# Designing a minibinder against a SnoaL-like protein

The target was a SnoaL-like domain-containing protein, modelled with this sequence: MTQRVELAAVLDRLAIDSLITDYAIAVDDGDWDGYRQLFAPDGRADYRSAGGIEGTGAEVADWLAQMLRMFAMRQHLIVNRRIRFDVRDQDVGDLARVQADYANPMRLADRHRPDGAEGTDGADAAESAAGSDAPADTAPDFECGGRYAFTAVRTRSGWQLRQVVVQEKWRRQHRPAPATRTGRPLS

Its binding site combined a helix bearing acidic and hydrophobic side chains, a neighbouring nonpolar patch, and a C-terminal tail rich in proline and arginine.

The starting design was a helical minibinder of 69 residues: MLERIARKVAKVNREMGGNPPLDFLIDQIDSTDSEEEYEEYMKELIELFAYHAKYNKKIRERFEEILKE

The two are predicted to dock like this:
């Protein structure tokens, strides 16, 4: 292979890798305009495995903006990124698939966090747990993990997302303490 | 009427596998002993459900069906 062809391959991998990183940061920072711009015009995301929706980049951005408002902290850790090129003509229409693992801790905004939410009596539990005298609890209230399948396409604007599919493998959610008065549960 | 609609929202959310923001609101509603929080969280639950259903035909159709029950 010529040195020019090898350099082009490296640049493509770096561009696709940056696309995945920009995706994580856009969601974590609530940059929904940036999120939309990562998608090709016909790009779609499918979050149904994780309890979300399937839609265009714009539809999913609108949905995420509303649904994720209750989280003060969001973190998408997208790792183990394996890139495979399906079409490599060095032209518009080149295709790559990316498989990645992810972990996604999130913390509720203060208005949604129960007082003494760690499921313990503050006085008794604090004295039995050395770390419970720390500042206000900043730990995540929700965690999940699994796999992403991305399809990236080369457009006139560069590499963009054509498809994002999440395959959630696990989640952990802290449960609030039961109500102390006669409750009116929805469940 | 607010509570009755919220119960149907919670039922549809559970049937469809759960959605983390909706799951959290339901848990908060189920665990609060504050009447103000109870009402505010039910309103928020219904509002967020509307956004979720906006982009999910299965959820909309199921909710329309359950409204008739």

The binder's third helix lay along the target's E59, D62, W63, Q66 and M67. Its second helix met the patch around the target's M70, F71, L108 and F142, while residues from both, along with the first helix, touched the tail between P176 and S187.

Each round made one or more substitutions in the parent, the best design up to that point. All structures and outcomes here were computed predictions, and real binding may differ.

1. Q28V, in the binder's second helix, weakened predicted binding. The glutamine had rested against the target's H112 and hydrogen bonded to both its backbone and its side chain. Valine, short and nonpolar, cannot make those bonds, and it found no lasting contact. That loss probably explained the result, together with lost packing against the target's M70 and P176 elsewhere.

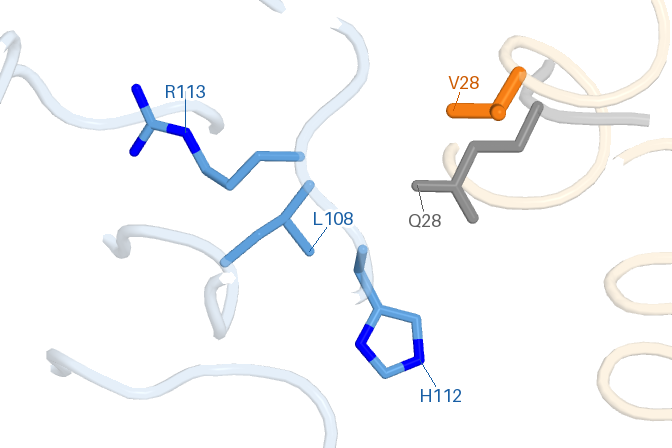
Q28V beside the target's L108, H112 and R113, with the old side chain in gray, the new one in orange and target residues in blue. Only one of the repeated predictions is pictured each time, with dashes for its possible hydrogen bonds; a bond that most other predictions lack is treated as absent in the text.

2. D23N and Y51F together gave stronger predicted binding, and this design became the parent. In the third helix, Y51 had leaned on the target's Q66, whereas F51 lay against D62 and W63 as the binder shifted position. Dropping the hydroxyl may have let the ring settle better beside the tryptophan. In the second helix, D23 had only grazed the target's R171 and Q173, and N23 made no consistent contact. Neither substitution was tried alone, so the credit belonged to the pair.

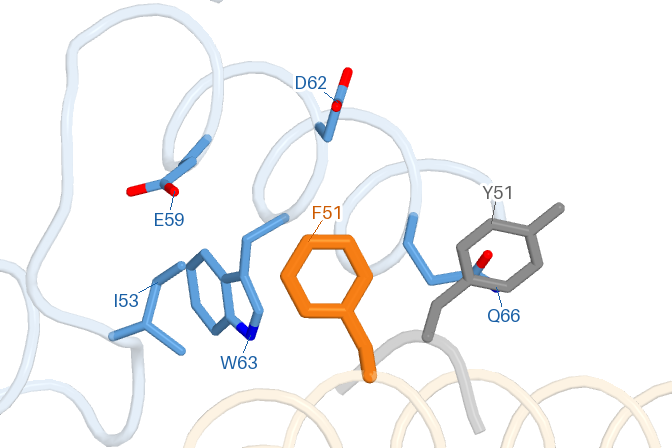
Y51F with the target's I53, E59, D62, W63 and Q66.

3. With L48M, in the third helix, predicted binding was weaker. Leucine had sat against the target's Q66 and M67, while methionine reached M67 and M70. The binder's F24 lost its own contact with M70, and other contacts came and went. The longer, more flexible side chain may have disturbed its neighbours' fit, despite being similarly hydrophobic.

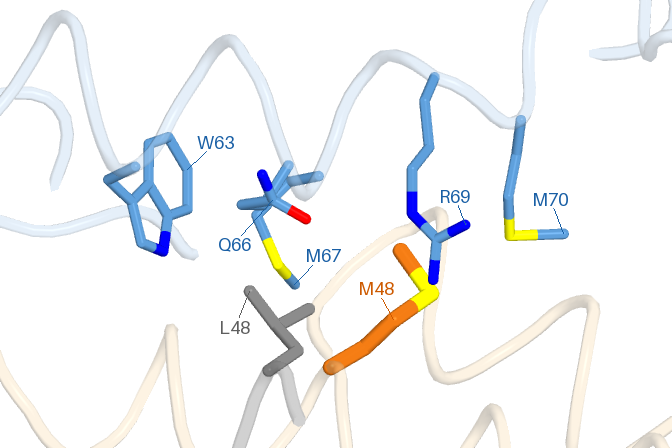
L48M among the target's W63, Q66, M67, R69 and M70.

4. The combination of D30Y, E37P and Y55S was predicted to bind more weakly. D30, in the second helix, had hydrogen bonded to the target's L186 and S187; tyrosine still bonded to S187 and covered more of the tail, but the binder's A6, E35 and Y38 lost tail contacts. In the third helix, P37 gave up the glutamate's contact with the target's H112, and S55 only brushed I53, where tyrosine had covered I53 and E59. Any of these changes could have contributed.

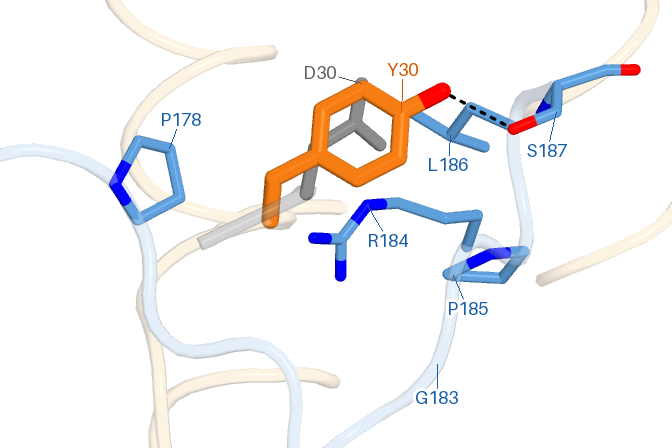
D30Y with the target's P178 and the stretch from G183 to S187.

5. Y38R, F51E and Y55H, all in the third helix, made predicted binding far weaker. In the parent, Y38 had lain against the target's R184 and bonded to its backbone, F51 had met D62 and W63, and Y55 had met I53 and E59. The variant could not be placed reliably on the target, so its contacts were unknown. Putting arginine near arginine and glutamate near aspartate may have caused repulsion, but this round could not separate the causes.

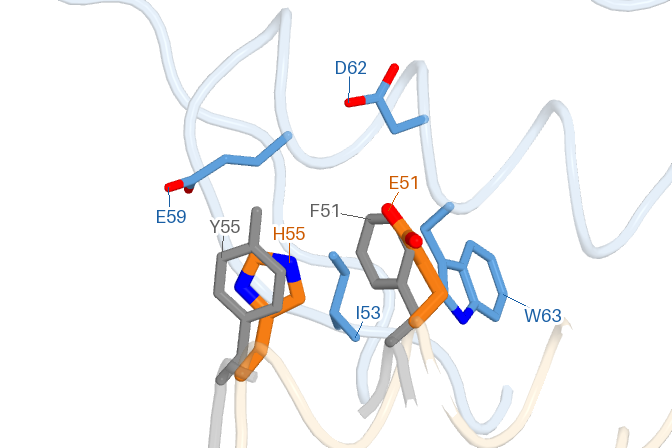
F51E and Y55H near the target's I53, E59, D62 and W63.

6. Predicted binding was far weaker with F24W, S31L and E44Q. F24, in the second helix, had nestled among the target's M70, F71, L108, F142 and Q173. By comparison, S31 had only skimmed the target's P178, and E44 its Q66 and R69. No dependable arrangement of the complex emerged. Tryptophan may have been too bulky for the phenylalanine's place, though the other substitutions could not be cleared.

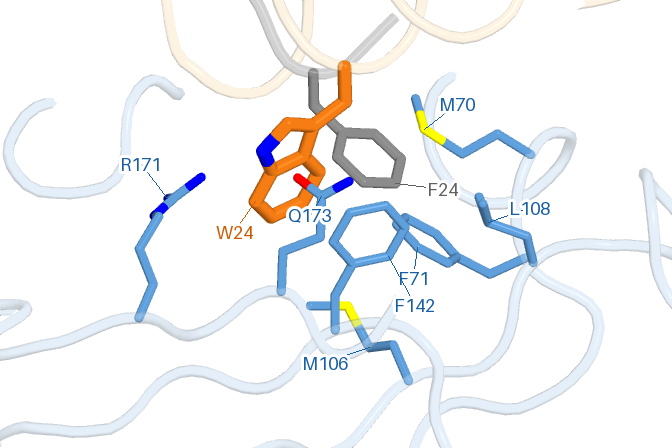
F24W surrounded by target residues including M70, F71, L108, F142 and Q173.

7. D30S led to weaker predicted binding. Serine stayed against the target's P185 and made a backbone hydrogen bond with R184, but the aspartate's bonds to L186 and S187 disappeared, as did the bond from the binder's Y38 to R184. The binder's A10 gained a contact with L186. Aspartate's carboxylate seemed better suited to holding the end of the tail than serine's lone hydroxyl.

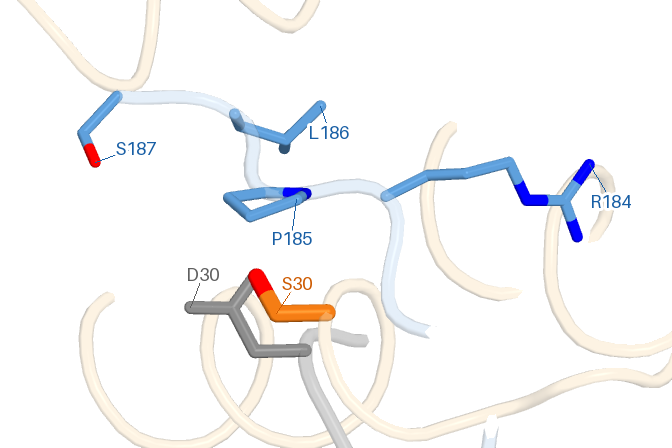
D30S next to the target's R184, P185, L186 and S187.

8. Pairing F51E with Y55H left predicted binding far weaker. The parent's rings had covered the target's I53, E59, D62 and W63, and with them replaced the binder had no well-defined position. Because the binder's Y38 was untouched this time, Y38R was not needed for a drop like that of round 5.

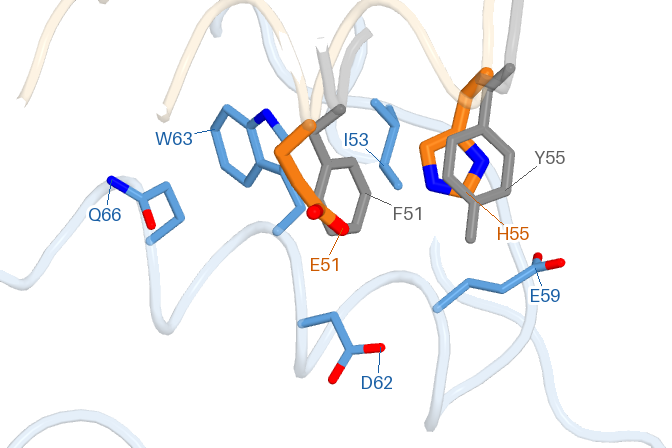
F51E and Y55H facing the target's I53, E59, D62, W63 and Q66.

9. Y55W weakened binding in the prediction. Tryptophan kept the tyrosine's contacts with the target's I53 and E59 and added W63. However, the binder moved, gaining some contacts while losing others, including a salt bridge from its E47 to the target's R69. The larger ring may have been accommodated at the expense of the wider fit.

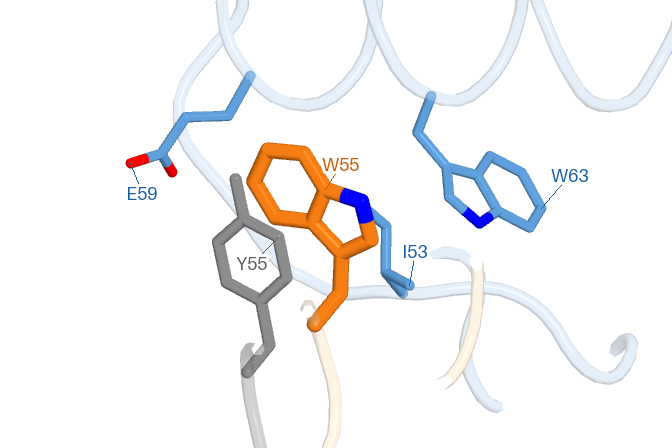
Y55W with the target's I53, E59 and W63.

10. After R14Y and L25M, modelled binding was weaker. Position 14, in the first helix, stayed at the fringe of the target's tail, and position 25, in the second, touched the target's M70 as either leucine or methionine. The binder shifted, its E3 gaining a salt bridge to the target's R184 while its E37 left H112. These exchanges offered no clear explanation.

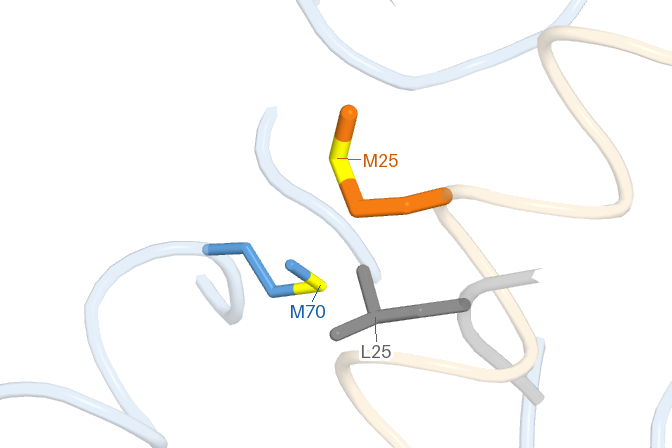
L25M beside the target's M70.

11. F51E alone made predicted binding far weaker. Phenylalanine had rested on the target's D62 and W63, whereas the glutamate variant yielded no trustworthy complex. The likely reason was that it removed an aromatic partner for W63 and brought a negative charge close to D62. This substitution was enough to account for the drops in rounds 5 and 8, leaving the separate effects of Y38R and Y55H unknown.

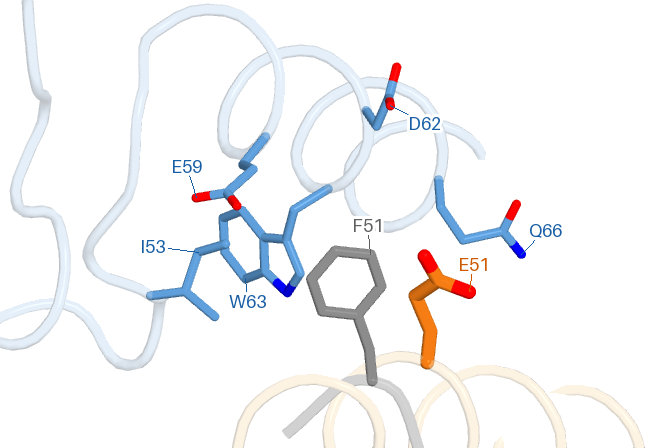
F51E near the target's I53, E59, D62, W63 and Q66.

12. K57P strengthened predicted binding and was carried into the new parent. Neither lysine nor proline held a contact with the target, and the binder's L48 and H52 lost packing against the target's Q66 and W63, respectively, so the contacts did not explain the gain. Position 57 began the fourth helix, a place where proline is often tolerated, and its rigidity may have steadied the adjoining turn.

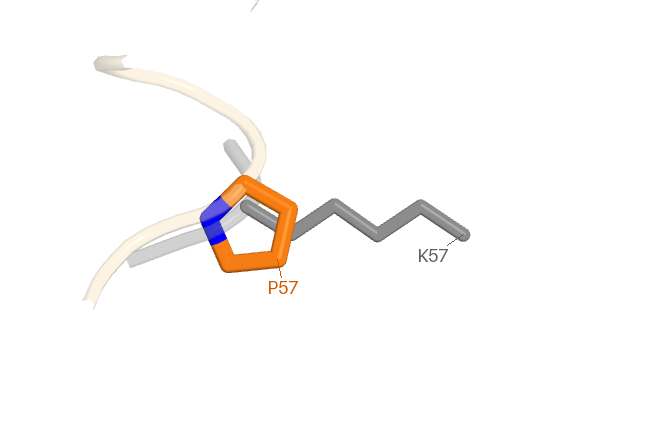
K57P in the binder, with no target residue near enough to be drawn.

13. F24Y, T32K and S34D produced far weaker predicted binding. F24 had occupied the target's nonpolar patch. In the loop after the second helix, the backbone of T32 had bonded to the target's R181, and S34 had touched H112. The variant's placement was too uncertain to reveal new contacts. Burying a hydroxyl at position 24 could have been costly, but so could adding charges to the loop.

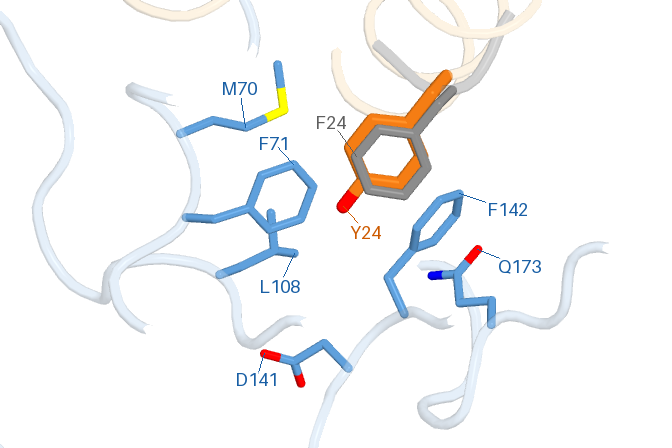
F24Y among the target's M70, F71, L108, D141, F142 and Q173.

14. With M16F, I29A and N56S, predicted binding was stronger, and all three passed into the parent. A29, in the second helix, kept the isoleucine's contact with the target's L186 and added a backbone hydrogen bond to R181, perhaps because a smaller side chain let the tail approach. F16 and S56 lightly touched the target's G51 and I53, respectively, where their predecessors had no stable partner. Contacts also rearranged nearby, with the binder's G18 bonding to the target's R171. No single substitution could be credited.

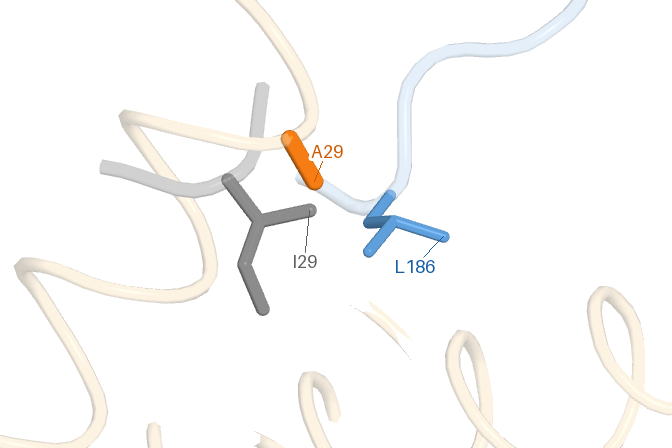
I29A beside the target's L186.

15. L48R resulted in far weaker predicted binding. Arginine exchanged the leucine's hydrophobic contact with the target's M67 for a hydrogen bond to the backbone of Q66. Farther away, the binder's R7, A29 and Y38 lost contacts with the tail. Taken with L48M, this suggested that the position suited a compact nonpolar side chain, and that a long, charged one fitted especially poorly.

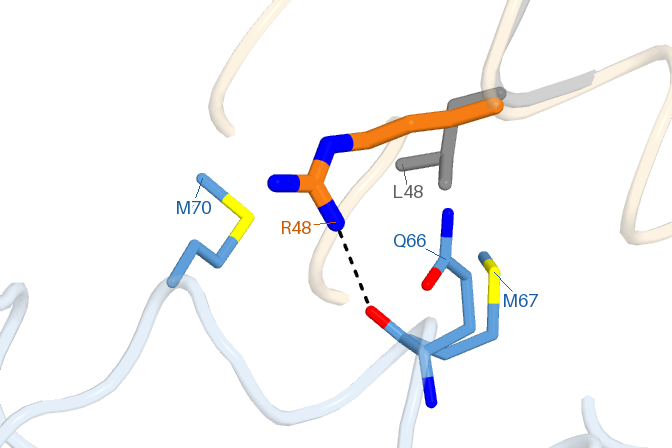
L48R with the target's Q66, M67 and M70.

The best design came from round 14 and carried M16F, D23N, I29A, Y51F, N56S and K57P. Its predicted binding was far stronger than the starting design's, and its interface was modelled with confidence.

Final sequence: MLERIARKVAKVNREFGGNPPLNFLIDQADSTDSEEEYEEYMKELIELFAFHAKYSPKIRERFEEILKE

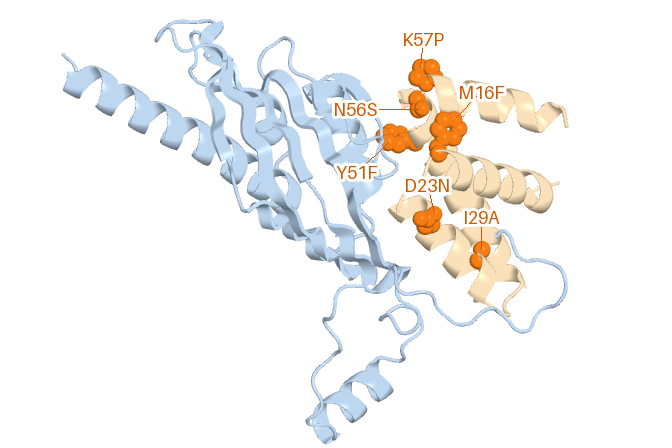
The final complex, with the target in pale blue, the binder in pale orange and side chains that differ from the start as orange spheres.

Against the target's helix, the predictions favored hydrophobic side chains of the right size: leucine at binder position 48 against M67, phenylalanine at 51 against W63, and tyrosine at 55 against I53 and E59. Charged replacements fared particularly badly, whether arginine at 48 or glutamate at 51, and even methionine at 48 or tryptophan at 55 weakened predicted binding. On the nonpolar patch, the binder's F24 looked worth keeping, although its replacements were only tested alongside other substitutions.

Around that core, the predictions favored specific hydrogen bonding partners: glutamine rather than valine at binder position 28 for the target's H112, and aspartate rather than serine at 30 for the tail. They also favored proline at 57, away from the interface, and, as part of a combined change, a small alanine at 29 beside the target's L186.